# Fitting a helical minibinder to a MarR family regulator

How can a pair of helices grip a surface where greasy side chains lie among charged ones? The site on this target, a MarR family winged helix-turn-helix transcriptional regulator from Sporomusaceae, spans helices, strands and loops. A binder must cover its nonpolar patches while leaving its polar groups with water or suitable partners.

Target sequence: MLTHQFLREVGAVARCVQSLSDVTFKKLTLQRGQFVFLTRICENPGIHLLELSHLLKVDKATTTKAVQKLEAEGYVRKVQNLEDKRMYQLFPTVRAEEAYPELIAEENRYLACCFAGMTKEEQVLAETLLRRIRENIEAEWLEWKTGKGGKAHENS

Starting binder, 71 residues: SKKEKQKLIVGGNVAIARLRRFLVEERERRRAASAGGSGSSEASNAIFDAIVDPIFEIFEELERAFDRLAQ

This is the structural model for those sequences.
Amino acid sequence: MLTHQFLREVGAVARCVQSLSDVTFKKLTLQRGQFVFLTRICENPGIHLLELSHLLKVDKATTTKAVQKLEAEGYVRKVQNLEDKRMYQLFPTVRAEEAYPELIAEENRYLACCFAGMTKEEQVLAETLLRRIRENIEAEWLEWKTGKGGKAHENS
Amino acid sequence: SKKEKQKLIVGGNVAIARLRRFLVEERERRRAASAGGSGSSEASNAIFDAIVDPIFEIFEELERAFDRLAQ
């Protein structure tokens, strides 16, 4: 018997926001959650691909594909690391910086919808509790992600 | 050294990105303020754009120079 509906509620919220964002940003040629990669690169110019993967909790292969598409659409530049040619640092273009305010305004609109009827204290508490939940599951996800190359590799 | 060159390349690209963002945000702020359709505000924004667009081209030239330095 399921003990809590919490994870199903989180999933429903994420899917609603994803679907709305995909429609809104179709004119920017951004699809299927690509906007989260773009906003994080705008906010963290010079971020490494692996850091971006960890920040968004998305596997490296998926992150690589998203970044390649953003680069092809003119939103992102890759700068190869001189000390490790396998590493790239990611930078926003002028097109990305022009899109960024619209992306953030849309996210703020969804936040206002999500928090409708909630006090500021409730909003802060919800964010605090969700962060703690994310940190708890993140340990499991990080174990899987690094252990996929380690413990799972050893057993295979 | 490679470490010093890498620091210069990254630092330069970060500086360009942050300054570009400032200029884009200022341009958007000016456009929003002139949404009432004032001819004087529209002319002022055209002058601002005429200054900023060459700066964006310079940023792109600098980015290409950093790419060449990284080779």

The binder's first helix runs from target Leu82, across Phe91 and Pro45, to Glu98. Its second helix meets target Val94 and Arg77. All structures and outcomes here are computed, with each sequence change judged from a predicted interface and never measured. Each design mutates the template, meaning the best binder so far.

## Design 1

True or false: Lys5Arg + Asn13Val + Ala70Ser would cost the binder some of its binding.

Prediction: True, much binding is lost, and no reliable pose emerges. In the template, Asn13 hydrogen-bonds to target Arg77 and rests on Phe91. Valine's side chain cannot make that bond, a plausible cause, though the other mutations, both near target Leu82, may contribute. The template stays.

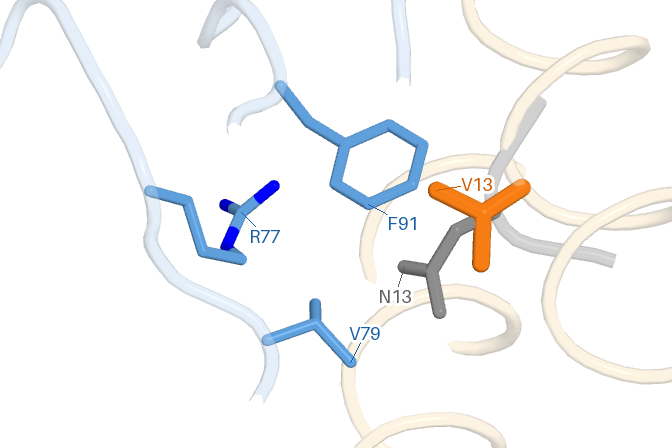
Asn13Val beside target Arg77, Val79 and Phe91, with the old side chain gray, the new one orange and target residues blue. Dashes in these pictures mark polar contacts in a single prediction; some don't hold up in repeat predictions, and the text doesn't count them.

## Design 2

Does the Ile9Met + Asp67Leu variant bind less or more avidly than the template?

Prediction: Far less avidly, with no dependable placement. Ile9 only grazes target Val79 and Leu82, whereas Asp67 forms a salt bridge with target Arg77. Leucine removes that charge pairing, which seems the likelier problem. Neither mutation is kept.

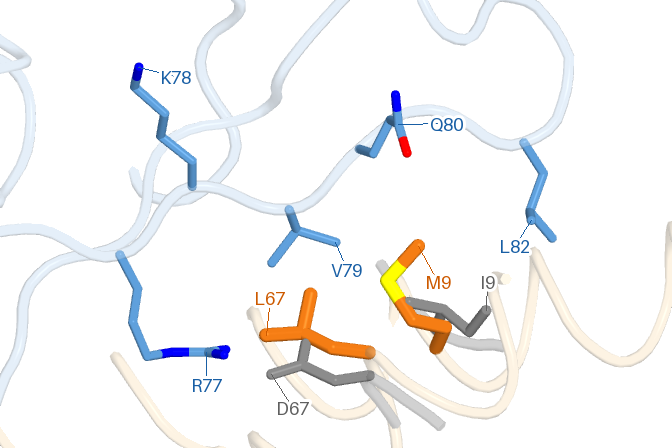
Ile9Met + Asp67Leu, overlaid on the earlier pose, near target Arg77, Val79 and Leu82.

## Design 3

Does Lys5Arg + Val14Ala reduce the binder's affinity?

Prediction: Yes, affinity seems to decrease, and the pose is uncertain. Val14 sits against target Pro45 and Phe91, and the smaller alanine may leave those rings poorly covered. Lys5, which leans on target Leu82, changes too, so the cause is not isolated. The template stands.

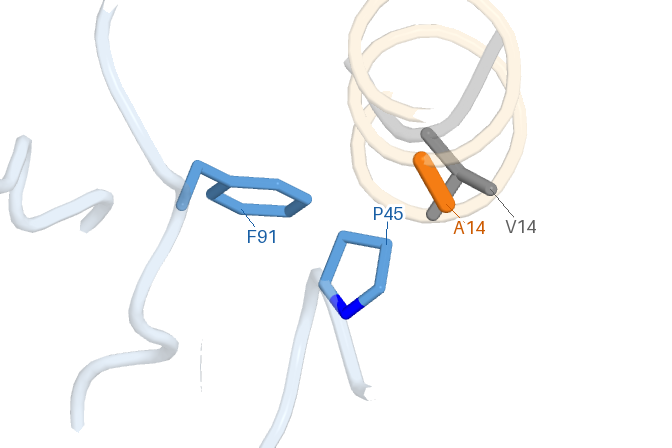
Val14Ala beside target Pro45 and Phe91.

## Design 4

True or false: Asn13Gly + Glu63Val would weaken binding.

Prediction: True, by a wide margin, and the binder finds no convincing pose. Both original residues engage target Arg77, Asn13 by a hydrogen bond and Glu63 by a salt bridge. Neither replacement can do so, and glycine may also loosen the first helix. Both are discarded.

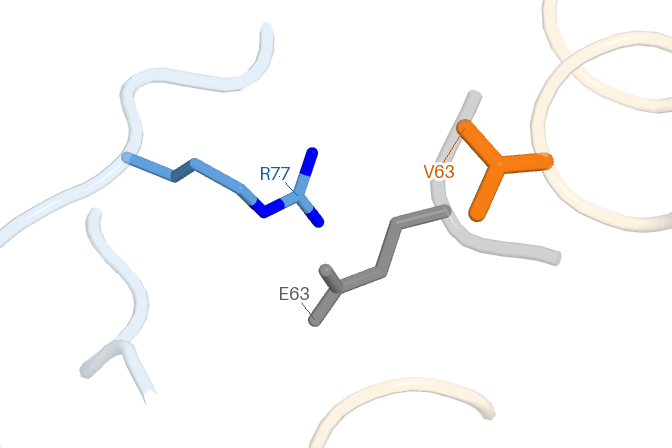
Glu63Val, overlaid on the earlier pose, beside target Arg77.

## Design 5

Is the Arg18Leu + Arg27Gln variant a less or more avid binder than the template?

Prediction: Much less avid, with no trustworthy pose. Arg18 lies against target Pro45, and Arg27 pairs with target Glu98. Removing two positive charges may weaken attraction to this acidic end of the site. The template is unchanged.

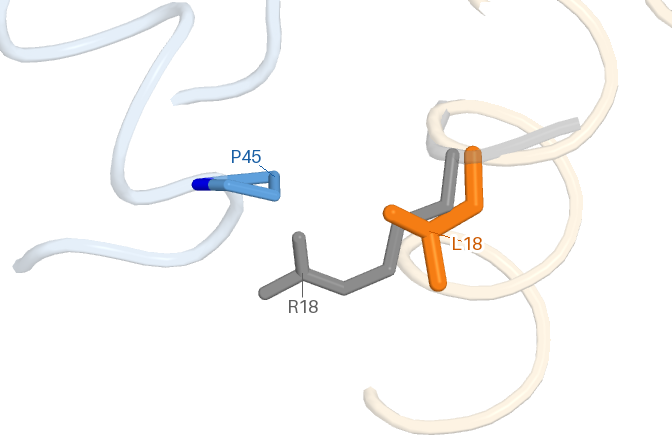
Arg18Leu, overlaid on the earlier pose, beside target Pro45.

## Design 6

Does Asn13Ser + Glu28Ile lower affinity for the target?

Prediction: No, affinity seems to increase. Ser13 preserves the hydrogen bond to target Arg77 and the contact with Phe91. Its hydroxyl can accept a bond, unlike the valine and glycine tried there. Glu28 had no lasting contact, but Ile28 reaches target Pro101. That added nonpolar contact may help, even as binder Glu63 loses its salt bridge. This design becomes the template.

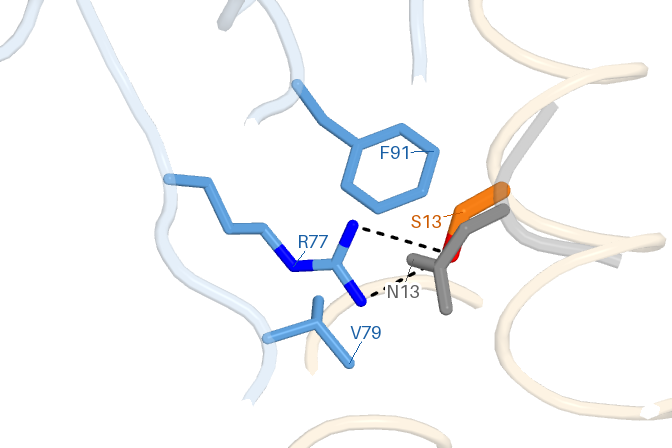
Asn13Ser beside target Arg77, Val79 and Phe91.

## Design 7

True or false: Glu60Arg + Glu63Ala would cost some binding.

Prediction: True, the loss is large and the placement unresolved. Glu60 only brushes target Val94, while Glu63 still lies against target Arg77. Trimming Glu63 and adding a positive charge nearby may make the second helix a poorer neighbor for that arginine. Neither is carried forward.

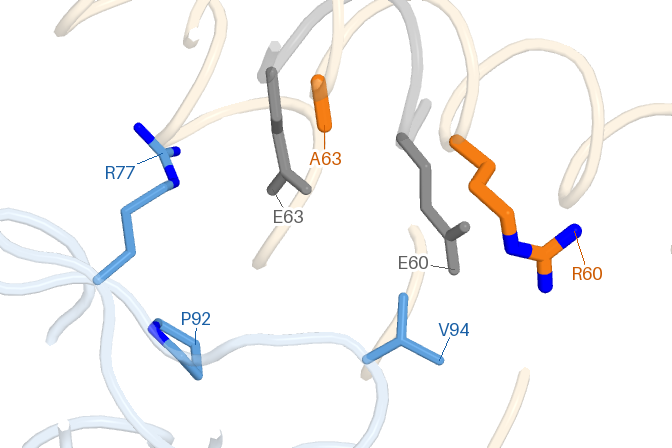
Glu60Arg + Glu63Ala near target Arg77, Pro92 and Val94.

## Design 8

Would the Gln6His + Phe66Leu variant bind less or more avidly?

Prediction: Far less avidly. His6 still touches target Asn81 and Leu82 but lacks glutamine's hydrogen bond to the Leu82 backbone. Leu66, like the phenylalanine before it, only skims target Arg77. The missing bond may matter here, though the contacts hardly explain so large a drop. The template stays.

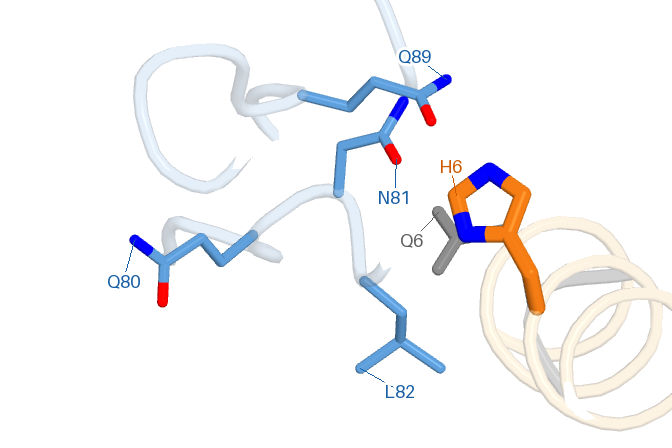
Gln6His near target Asn81, Leu82 and Gln89.

## Design 9

Does Arg20Ser + Phe56Leu reduce affinity?

Prediction: No, affinity appears to rise. Ser20 gives up arginine's hydrogen bond to the target Pro92 backbone and its contact with Val94, but still touches Glu97. Leu56 settles against target Val94, where Phe56 had no steady hold in the template.

Elsewhere, binder Arg21 trades a hydrogen bond to target Tyr100 for a salt bridge with Glu97. Binder Ile9 gains contact with target Val79, and binder Val24 with target Pro101. The smaller side chains may let the helices seat more closely. This is the new template.

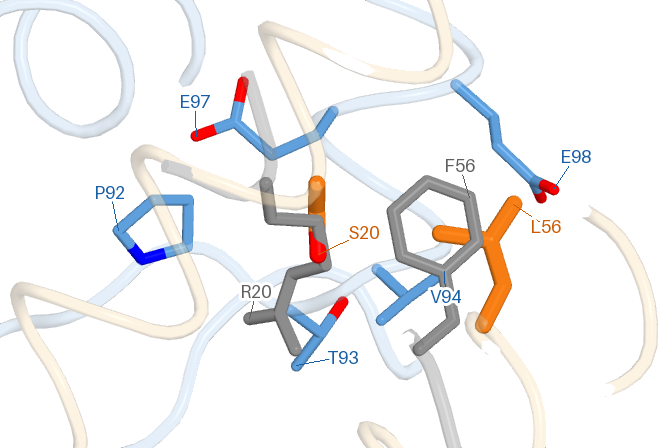
Arg20Ser + Phe56Leu near target Pro92, Val94 and Glu97.

## Design 10

True or false: Val10Glu + Ser20Val would give up some binding.

Prediction: True, binding is lost. Val20 adds contact with target Val94. Glu10, however, keeps only Gln89 of valine's two target partners, and binder Val14 also slips off target Phe91. A charge beside that aromatic ring probably suits it less than valine does. Both mutations are dropped.

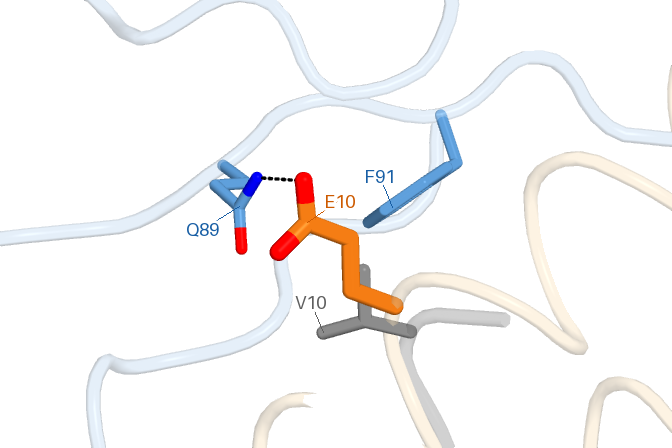
Val10Glu beside target Gln89 and Phe91.

## Design 11

Does the Ala17Ser + Glu60Leu + Glu63Gln variant bind less or more avidly than the template?

Prediction: Much less avidly, without a credible pose. Ala17 nestles against target Pro45 and Pro92, where a hydroxyl may lack a partner. Glu60 rests on target Val94, while Glu63 now touches target Arg77 and Thr93 and hydrogen-bonds to the Val94 backbone. Any of the three changes could be responsible. The template holds.

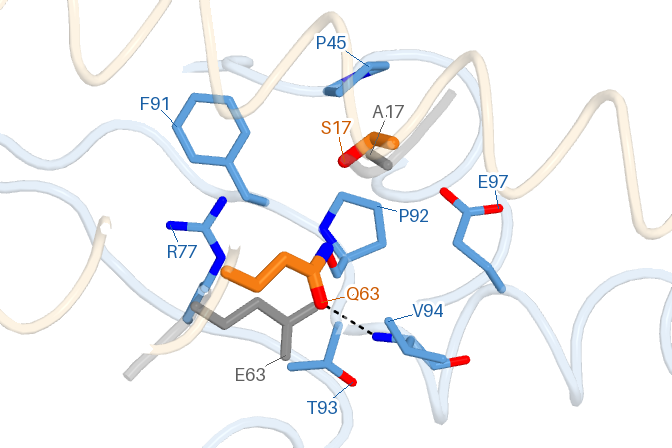
Glu63Gln and Ala17Ser near target Pro45, Arg77, Pro92 and Val94.

## Design 12

Does Gln6Leu + Ile28Ser + Phe66Val diminish affinity?

Prediction: Yes, affinity seems to fall sharply, and the pose is undetermined. Gln6 touches target Leu82, Ile28 covers target Pro101, and Phe66 only grazes target Arg77. Serine probably forfeits the nonpolar cover on the proline, though it is not tested alone. None is retained.

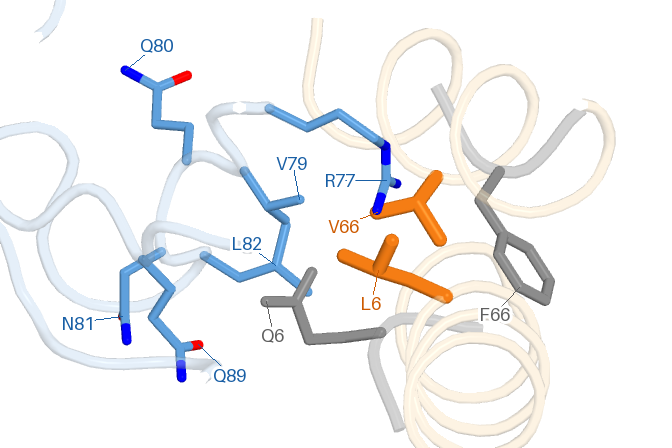
Gln6Leu + Phe66Val, overlaid on the earlier pose, near target Arg77, Leu82 and Gln89.

## Design 13

True or false: Lys2Arg + Ala17Val + Glu63Phe would weaken binding.

Prediction: True, and greatly. Arg2 gains a hydrogen bond to the target Leu82 backbone, and Val17 and Phe63 both reach target Phe91. But the pose shifts, and position 63 loses its bond to the target Val94 backbone. Binder Ser13 lets go of target Arg77, Val10 of target Phe91, and Ile9 of target Val79. Added bulk may displace the binder, at a cost that new contacts from its Lys5 and Gln6 do not repay. The template stays.

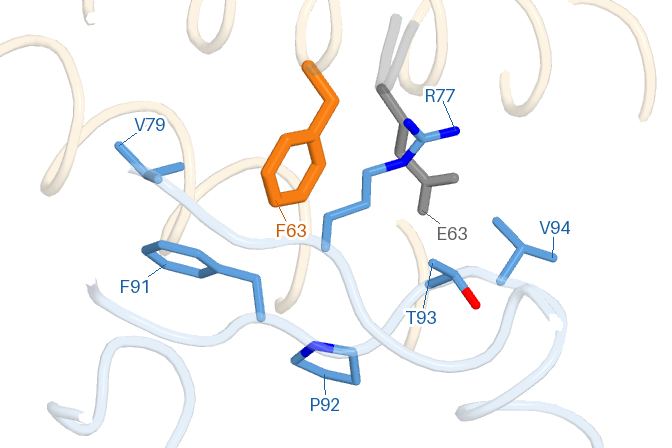
Glu63Phe near target Arg77, Phe91, Thr93 and Val94.

## Design 14

Will the Phe59Trp + Glu63Tyr variant bind less or more avidly?

Prediction: Far less avidly, with no reliable pose. Phe59 makes only glancing contact with target Val94, and tryptophan may crowd it. Tyrosine removes the Glu63 carboxylate that bonds to the same residue's backbone. Small, neutral and aromatic replacements at 63 all accompany predicted losses, suggesting that glutamate matters, although none is tested singly. Both mutations are set aside.

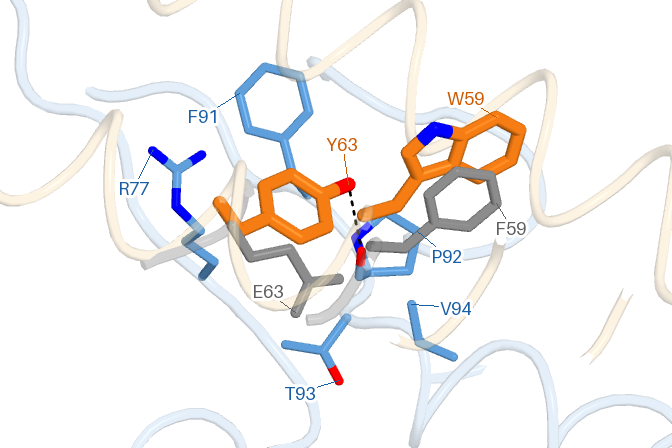
Glu63Tyr + Phe59Trp near target Arg77, Thr93 and Val94.

## Design 15

Does Lys3Glu + Gln6His + Asp53Asn reduce affinity?

Prediction: No, affinity seems to improve. Glu3 begins to brush target Leu82, His6 keeps glutamine's contact there, and position 53 stays clear of the target. Binder Arg27 regains a salt bridge with target Glu98, but the contacts single out no mutation. Unlike in Design 8, Gln6 has no backbone hydrogen bond to lose in this template, which may make histidine acceptable. All three enter the template.

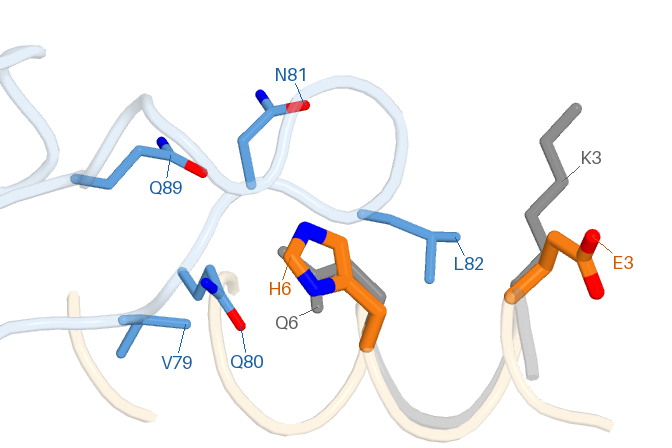
Gln6His and Lys3Glu near target Asn81, Leu82 and Gln89.

## Design 16

True or false: Pro54Ser + Glu57Arg + Phe66Leu would cost some binding.

Prediction: False; it gains binding. Glu57 had no steady partner, whereas Arg57 forms a salt bridge with target Glu98. This may outweigh the like charge of binder Glu60, now close to that glutamate. Ser54 makes no lasting contact, though replacing proline could ease the second helix. Leu66 still only skims target Arg77 and, like His6, is tolerated in this setting. All three are kept.

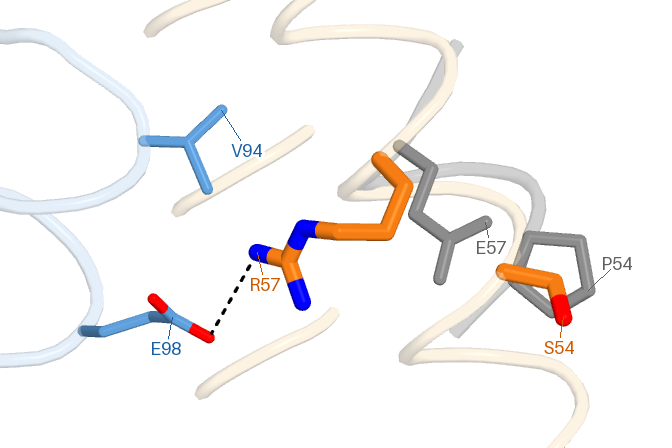
Glu57Arg and Pro54Ser near target Val94 and Glu98.

## What this target wants

Design 16 is the best overall, with a confidently modelled interface and much stronger predicted binding than the start.

Final binder: SKEEKHKLIVGGSVAIARLSRFLVEERIRRRAASAGGSGSSEASNAIFDAIVNSILRIFEELERALDRLAQ

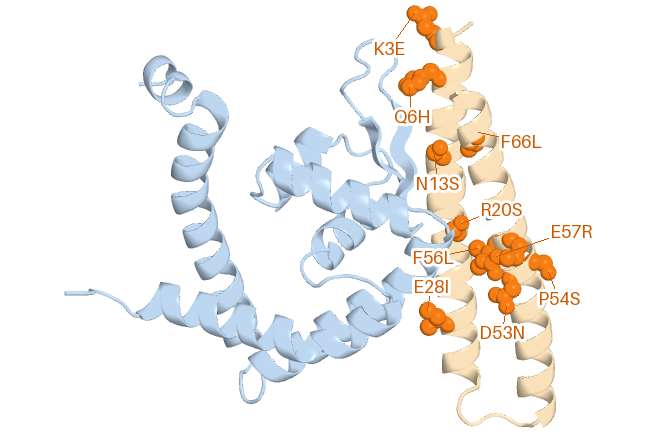
The final complex, target pale blue and binder pale orange, with side chains that differ from the start as orange spheres.

The predictions favor compact nonpolar side chains along the first helix: Val10 and Val14 on target Phe91, Ala17 against target Pro45 and Pro92, and Val24 and Ile28 on target Pro101. Binder Ile9 covers target Val79 and His6 meets target Leu82. A small residue at 20 with leucine at 56 suits the region around target Val94.

They also favor matched polar partners. Target Arg77 takes a hydrogen bond from binder Ser13 and a salt bridge from Asp67, while binder Glu63 lies against it and bonds to the target Val94 backbone. Binder Arg21 and Arg57 pair with target Glu97 and Glu98, respectively.

The predictions argue against stripping polar partners from target Arg77, placing charge at binder position 10, shrinking Val14, or adding bulk at 17 and 63. Because every design combines mutations, these preferences are inferences, and a mutation's value can depend on its template.